Changing a nanobody against a HigA family antidote protein

The target is a HigA family addiction module antidote protein from Alphaproteobacteria: MAREPTHPGELMREILEEHVDVSISEAARRMNVSRPALYAVLNGTGAVTPEMALRFARLVKGEPDLYVQMQARRDLWLAEQRLKHQLDKIEPAV

The starting binder is a nanobody of 124 residues: QVQLVESGGGLVQPGGSLRLSCAASGFISKFSVMGWFRQDPGKEREFVAALMDFMELTAYADSVKGRFTISRDNAKNTLYLQMNNPKPEDTAVYYCARSRLFTLRFGPESFDYWGQGTQVTVSS

Computed backbone of the complex, before any changes:
């Protein structure tokens, strides 16, 4: 029933653009991650891994749990959409 | 420009209930945290409750857990604090607040917009 959860990259992009004033290229350099990996996250095409969350949180003095939780909610929602028919076949034990 | 207006304060008896409202207007990022604080005269504002709506998560000060509930009515753009079983020590001016963004830390320094406050008095 819930709407598609926000990709954590949307929040991370807002932080970089509005609150830290660090370019994406400079962020990738400081985080010691590839530019393509960071761009994928910020553009919403790649998942935020725990490692990426930790590196980003260190850079911006943020909270990595937030990015991980946002990604987990999205992953669960997407899996539910894909598996809806199969899940309906599982009888609850309780 | 964000404006927050609290209402619903007043006198309540111990063990009763009271619901505070906070009407929000202006732009609020979907990533903002909304919260309630309270203040005794001469003291710093104390955290009461927070709602991180985009995560569907809530947080409460230990002193109010199980008694107070924060919620939001999306249709009215209004934040609520339901105060059940209030105690005399809950007497304070209650403030609605909006975070700067991106916080799970609920100190007053994390919040950048505040309402004028509404007085709640719990009779003894």
């Amino acid at each position: 029933m819930a709407r598609e959860p926000t990709h954590p990259g949307e929040l991370m992009r807002e932080i970089l653009e509005e609150h830290v004033d660090v370019s994406i290229s400079e962020a990738a350099r400081r985080m010691n991650v590839s530019r393509p990996a960071l761009y994928a996250v910020l553009n919403g095409t790649g998942a935020v891994t725990p490692e990426m969350a930790l590196r980003f949180a260190r850079l911006v003095k943020g909270e990595p749990d937030l990015y991980v939780q946002m990604q987990a909610r999205r992953d669960l929602w997407l899996a539910e959409q894909r598996l809806k028919h199969q899940l309906d076949k599982i009888e609850p034990a309780v | 420009q964000v404006q927050l207006v609290e209402s619903g304060g007043g006198l309540v008896q111990p063990g009763g209930s009271l619901r505070l409202s906070c009407a929000a207007s202006g732009f609020i990022s979907k990533f903002s945290v909304m919260g309630w604080f309270r203040q005794d005269p001469g003291k710093e504002r104390e955290f009461v409750a927070a709602l991180m709506d985009f995560m569907e998560l809530t947080a409460y000060a230990d002193s109010v857990k199980g008694r107070f509930t924060i919620s939001r009515d999306n249709a009215k753009n209004t934040l609520y604090l339901q105060m059940n079983n209030p105690k005399p020590e809950d007497t304070a001016v209650y403030y609605c607040a909006r975070s700067r963004l991106f916080t799970l830390r609920f100190g007053p320094e994390s919040f950048d917009y505040w309402g004028q406050g509404t007085q709640v008095t719990v009779s003894s």

The site is mostly helical. Target Leu11, Leu66 and Met70 offer nonpolar surface, while target Glu10, Glu14, His19, Glu63 and Arg73 supply polar and charged groups. The binder reaches them with three loops: CDR1 (around position 30), CDR2 (around 55) and CDR3 (around 102). Numbering is sequential along each chain and follows no antibody scheme.

All structures and binding outcomes here come from computation, not from laboratory measurement. Each design changes the best binder so far, called the template.

1. Binder Leu101, in CDR3, rests against target His19. What does changing leucine 101 to threonine do to binding? Result: It enhances predicted binding, and this design becomes the template. Thr101 hydrogen bonds to target Glu14 and lies against target Glu18 and His19. Binder Arg100 gains a salt bridge to target Glu18 and binder Phe54 reaches target Leu11, although a hydrogen bond and a salt bridge to target Glu63 are lost. A smaller side chain may fit this polar edge more comfortably.

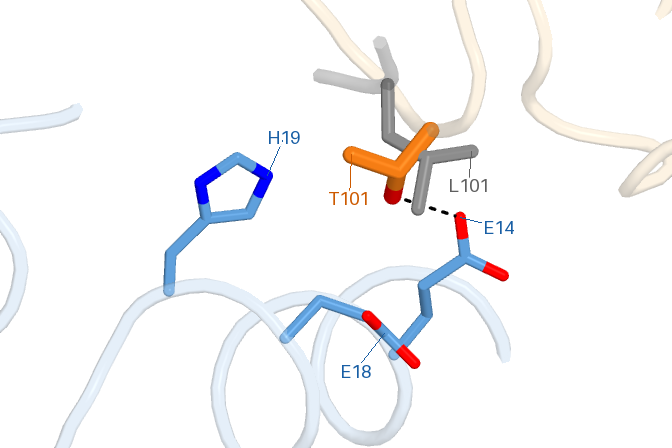
Leucine 101 to threonine, with the old binder laid onto the new pose, shows the old side chain in grey, the new in orange, and target Glu14, Glu18 and His19 in blue. Each close-up shows one of several predicted models, with close polar atoms joined by dashes; the text counts only contacts that most of the models share.

2. Binder Arg100 now pairs with target Glu18. Is arginine 100 to leucine a favourable change for binding? Result: No, it is predicted to be unfavourable, and the template stays. Leu100 makes no lasting contact, and binder Thr101 loses its hydrogen bond to target Glu14. Leucine offers neither charge nor side-chain hydrogen bonds, which probably matters beside these acidic residues.

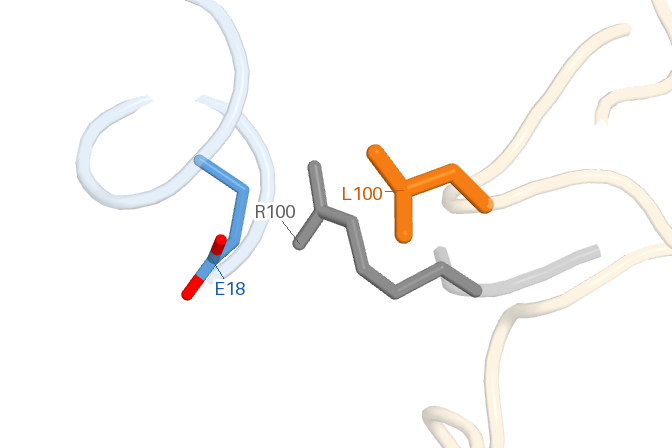
Arginine 100 to leucine is shown with target Glu18.

3. Binder Asp53, in CDR2, has no consistent contact with the target. Weaker or stronger: the binder with aspartate 53 to glutamate? Result: Neither, as predicted binding is about the same, and the template stays. Glu53 also finds no regular partner, so the extra length, with the charge preserved, seems to matter little.

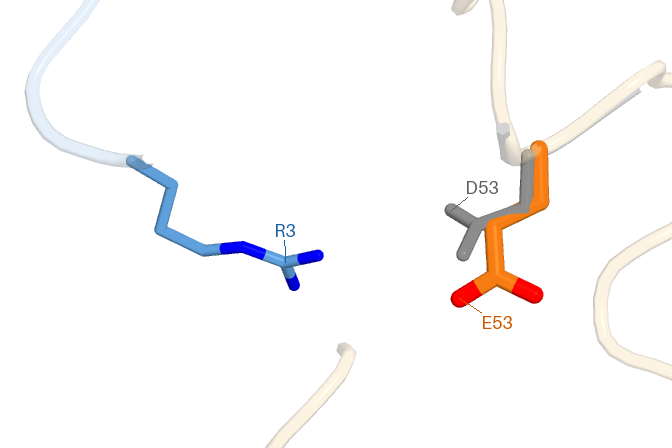
Aspartate 53 to glutamate is shown with target Arg3.

4. Binder Ser29, in CDR1, hydrogen bonds to target Glu14, while binder Asp53 has no regular target partner. Do serine 29 to aspartate and aspartate 53 to glycine leave binding unchanged? Result: No, predicted binding goes down, and neither is kept. The binder sits differently, with Asp29 forming a salt bridge to target Arg73 and Gly53 unengaged. Repulsion from target Glu14 or a more flexible CDR2 could be responsible, but the two cannot be separated.

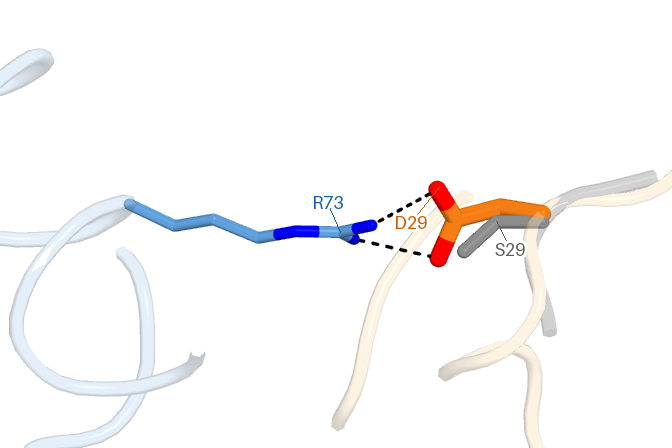
Serine 29 to aspartate is shown with target Arg73, the old binder laid onto the new pose.

5. Binder Phe31 nestles against target Thr6, Glu10, Leu11 and Glu14. Binder Phe102 touches target Leu11, Ile15 and Leu66 and has a backbone hydrogen bond to target His19. What do phenylalanine 31 to methionine and phenylalanine 102 to tryptophan do to binding? Result: They impair predicted binding and are dropped. The binder's placement is too uncertain to assign contacts. Losing a fitted ring at 31, adding bulk at 102, or both may be the cause.

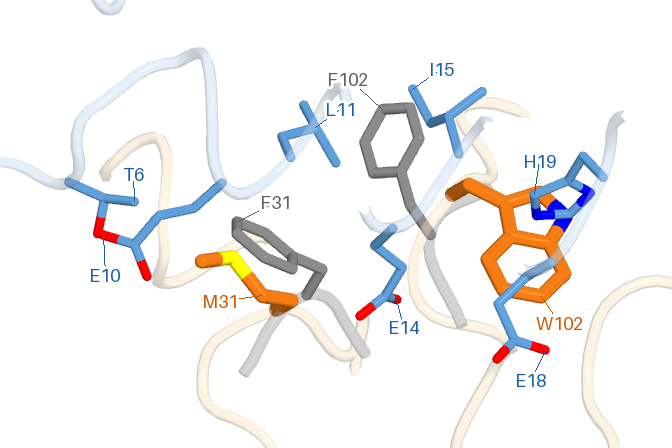
Phenylalanine 31 to methionine and phenylalanine 102 to tryptophan are laid onto the template's pose, with target Thr6, Glu10, Leu11, Glu14, Ile15, Glu18 and His19.

6. Binder Phe31 covers the patch around target Leu11, and binder Asp53 has no stable contact. Are phenylalanine 31 to tryptophan and aspartate 53 to alanine favourable together? Result: No, they are predicted to be highly unfavourable, and the template stays. No reliable arrangement of the complex emerges. Tryptophan may be too large for the patch, or the aspartate may help shape CDR2.

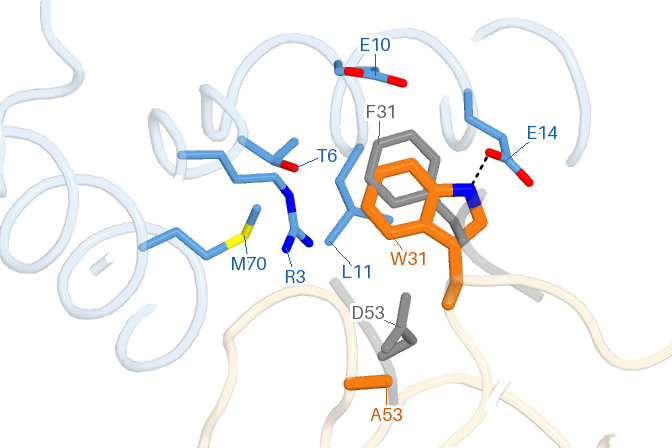
Phenylalanine 31 to tryptophan and aspartate 53 to alanine are shown with target Arg3, Thr6, Glu10, Leu11, Glu14 and Met70.

7. Binder Glu56 forms a salt bridge with target Arg73. Weaker or stronger: the binder with glutamate 56 to methionine? Result: Neither, with computed binding about level, so the template stays. Met56 only brushes target Arg3 and Arg73. The glutamate's bridge apparently adds little, perhaps because pairing charges also means stripping water from them.

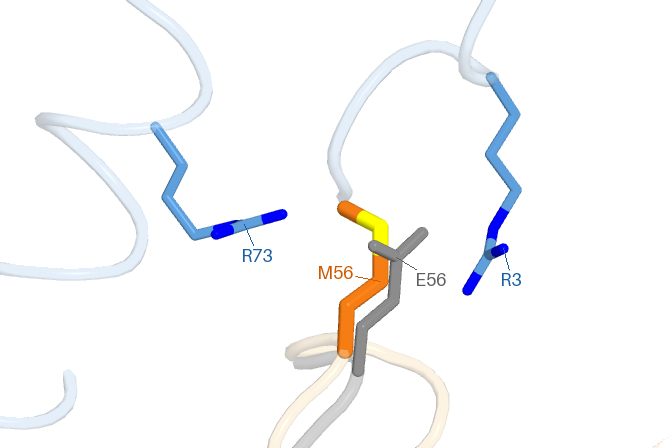
Glutamate 56 to methionine is shown with target Arg3 and Arg73.

8. Binder Thr101 hydrogen bonds to target Glu14 and touches target Glu18 and His19. Does threonine 101 to proline leave binding unchanged? Result: Yes, predicted binding is essentially unchanged, and threonine is retained. Pro101 keeps only target His19, and the bridge from binder Arg100 to target Glu18 disappears. Packing shifts in CDR2, while binder Glu56 and Leu104 gain contacts with target Arg3 and Asp65, respectively. Gains and losses plausibly cancel.

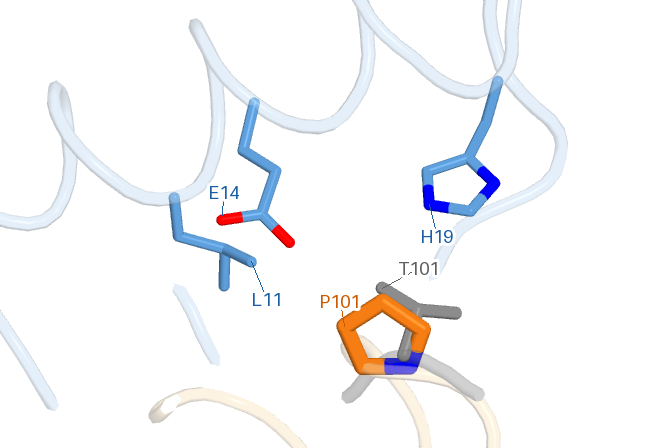
Threonine 101 to proline is shown with target Leu11, Glu14 and His19, the old binder laid onto the new pose.

9. Binder Asp53 lacks a regular target partner, while binder Glu56 pairs with target Arg73. What do aspartate 53 to glycine and glutamate 56 to aspartate do to binding? Result: They greatly impair predicted binding, and the template stays. The complex is too uncertain for contacts to explain the loss. Every design so far that removes the acid at 53 fares worse, suggesting a structural role, though each also carries another change.

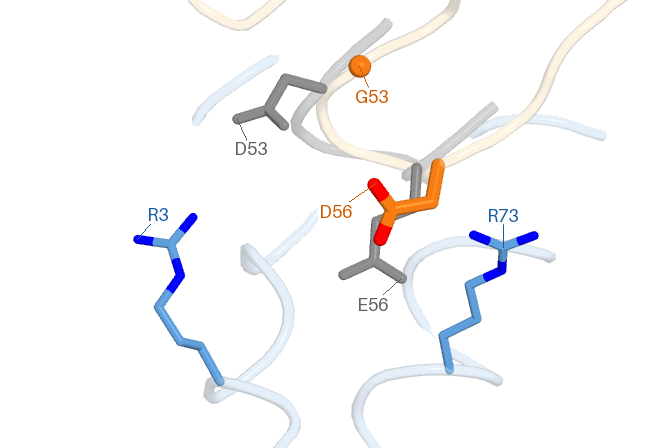
Aspartate 53 to glycine and glutamate 56 to aspartate are shown with target Arg3 and Arg73.

10. Binder Glu56 pairs with target Arg73, and binder Phe102 contacts target Leu11, Ile15, His19 and Leu66. Are glutamate 56 to aspartate and phenylalanine 102 to glycine favourable together? Result: Yes, they are predicted to be favourable, and both enter the template. Asp56 bridges target Arg3 as well as Arg73, while Gly102 merely grazes target Leu11, Glu63 and Leu66. Binder Leu104 regains its backbone hydrogen bond to target Glu63 and meets target Asp65. CDR2 packing shifts, and binder Arg100 loses target Glu18. The added bridge may help, as may room for CDR3 to settle, but neither change is tested alone.

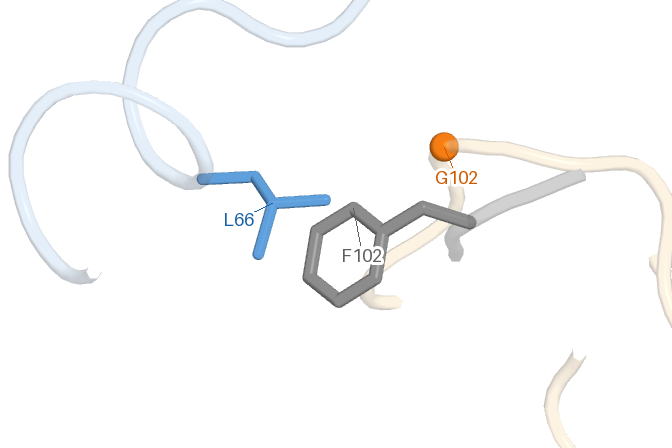
Phenylalanine 102 to glycine is shown with target Leu66, the old binder laid onto the new pose.

11. Binder Ser29 hydrogen bonds to target Glu14, and binder Thr103 skims target Glu63 and Leu66. Weaker or stronger: the binder with serine 29 to glutamate and threonine 103 to arginine? Result: Much weaker in the prediction, so neither is kept. No dependable placement is found. Glu29 may repel target Glu14, and Arg103 may be too bulky despite the opposite charge of target Glu63.

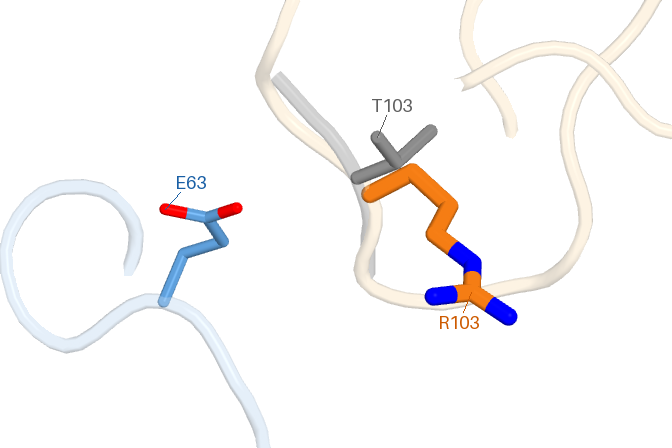
Threonine 103 to arginine is shown with target Glu63.

12. Binder Ile28 makes no lasting target contact, and binder Gly102 lightly touches target Leu11, Glu63 and Leu66. Do isoleucine 28 to leucine and glycine 102 to alanine leave binding unchanged? Result: No, predicted binding goes up sharply, and both join the template. Ala102 sits against target Leu11, while Leu28 remains unengaged. Binder Met55 gains a backbone hydrogen bond to target Arg73 and binder Arg100 leans on target His19, though binder Phe54 leaves target Leu66. Alanine may fill a small space and stiffen the loop, but an indirect contribution from Leu28 is also possible.

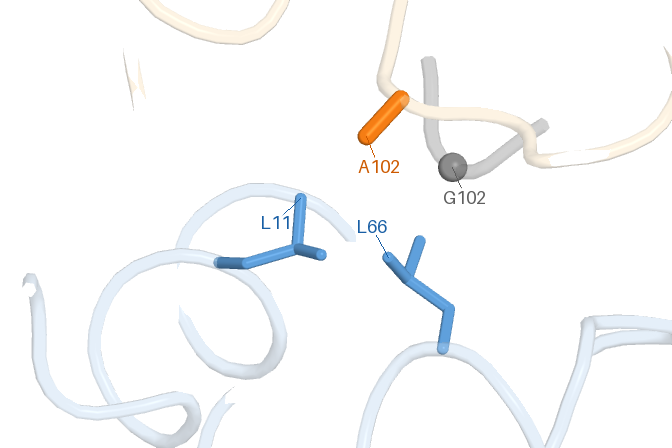
Glycine 102 to alanine is shown with target Leu11 and Leu66.

13. Binder Ser29 hydrogen bonds to target Glu14, while binder Arg100 rests on and hydrogen bonds to target His19. What do serine 29 to glutamine and arginine 100 to lysine do to binding? Result: They impair predicted binding and are dropped. Both new residues only brush target Glu14 and His19, with Gln29 also grazing target Glu18. The hydrogen bonds vanish, suggesting that geometry matters beyond polarity or charge.

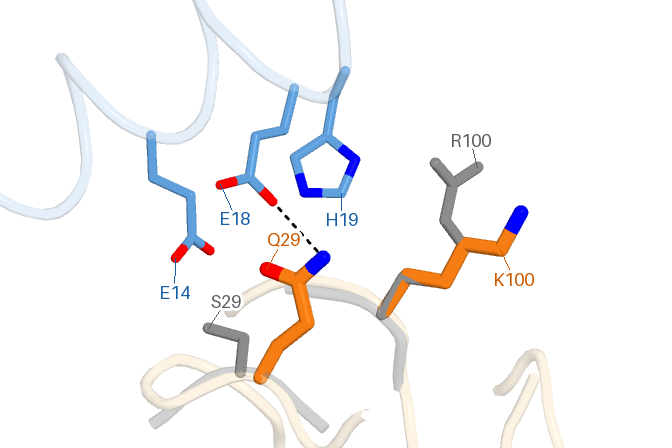
Serine 29 to glutamine and arginine 100 to lysine are shown with target Glu14, Glu18 and His19.

14. The template's Ser29 hydrogen bonds to target Glu14. Is serine 29 to tryptophan a favourable change? Result: No, it is computed to be unfavourable, and serine stays. Trp29 lies against target Glu14 without the hydrogen bond. Binder Asp56 loses its bridge to target Arg73, and binder Arg100 its packing against target His19, so the large ring probably disturbs the wider fit.

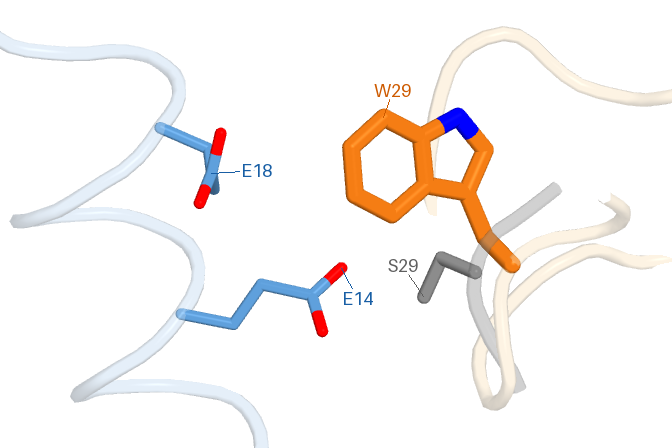
Serine 29 to tryptophan is shown with target Glu14 and Glu18.

15. Binder Leu104 touches target Asp65 and Leu66 and makes a backbone hydrogen bond to target Glu63. Weaker or stronger: the binder with leucine 104 to lysine? Result: Neither, as modelled binding is about the same, and the template stays. Lys104 keeps the backbone bond and target Leu66, trading target Asp65 for packing and a hydrogen bond with target Gln69. Its long carbon chain likely stands in for leucine.

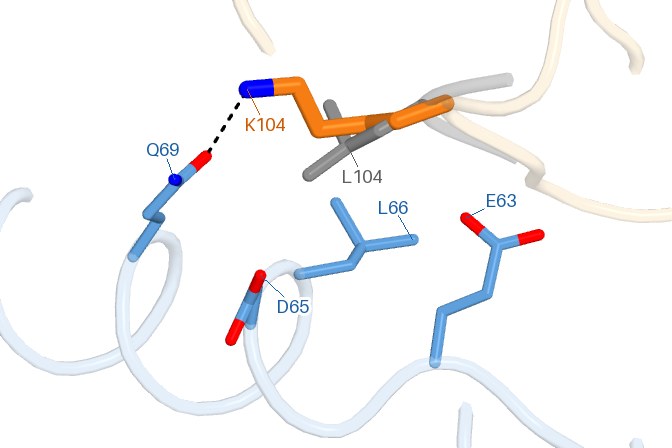
Leucine 104 to lysine is shown with target Glu63, Asp65, Leu66 and Gln69.

16. Binder Arg100 lies against target His19 and hydrogen bonds to it. Does arginine 100 to tyrosine leave binding unchanged? Result: No, predicted binding goes down, and arginine stays. Tyr100 still touches target His19 but lacks the hydrogen bond, and binder Asp56 loses its bridge to target Arg73. Packing alone seems unable to replace arginine's polar contribution.

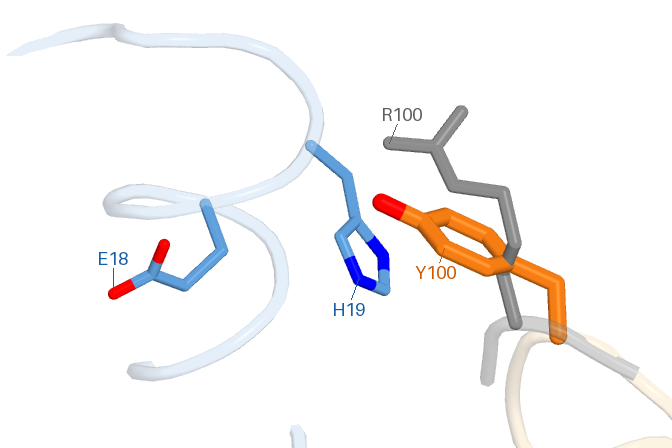
Arginine 100 to tyrosine is shown with target Glu18 and His19.

The best overall is design 12, which has a confidently modelled interface and is predicted to bind far better than the starting nanobody. It carries isoleucine 28 to leucine, glutamate 56 to aspartate, leucine 101 to threonine and phenylalanine 102 to alanine, the last by way of glycine.

Its sequence is: QVQLVESGGGLVQPGGSLRLSCAASGFLSKFSVMGWFRQDPGKEREFVAALMDFMDLTAYADSVKGRFTISRDNAKNTLYLQMNNPKPEDTAVYYCARSRTATLRFGPESFDYWGQGTQVTVSS

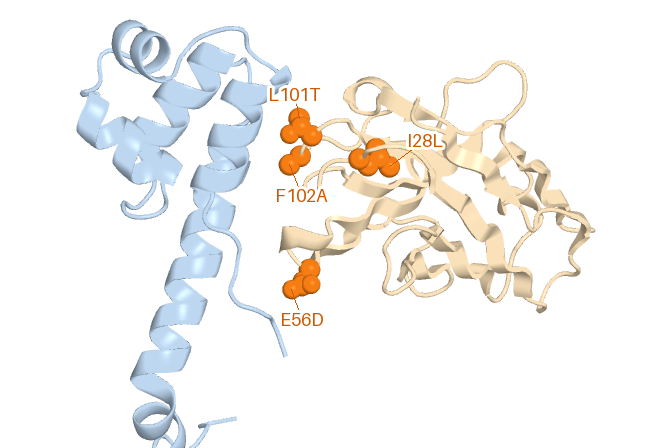
The whole final complex shows the target in pale blue and the binder in pale orange, with side chains that differ from the start as orange spheres.

What does this target want from a binder? In CDR1, the predictions favour a small hydrogen bond donor, Ser29, facing target Glu14. The best design also keeps Lys30 paired with target Glu10 and the Phe31 ring on the patch around target Leu11. In CDR2, they favour nonpolar Phe54 and Met55 against target Met70, with short, acidic Asp56 reaching target Arg3 and Arg73. Binder Asp53 ends with a backbone hydrogen bond to target Arg3. Binder positions 30, 54 and 55 are never varied, so their roles rest on modelled contacts alone.

In CDR3, the predictions favour Arg100 hydrogen bonding to target His19, a compact residue such as threonine or proline at 101, and small Ala102 against target Leu11. Binder Thr103, Leu104 and Arg105 gather around target Glu63, and position 104, which bonds through the backbone, also accepts lysine.

The predictions argue against bulk at binder position 29 and against leucine or tyrosine at 100. More tentatively, because the evidence comes from paired changes, they favour avoiding an acid or glutamine at 29, replacement of Phe31, loss of the acid at 53, lysine at 100, tryptophan at 102 and arginine at 103.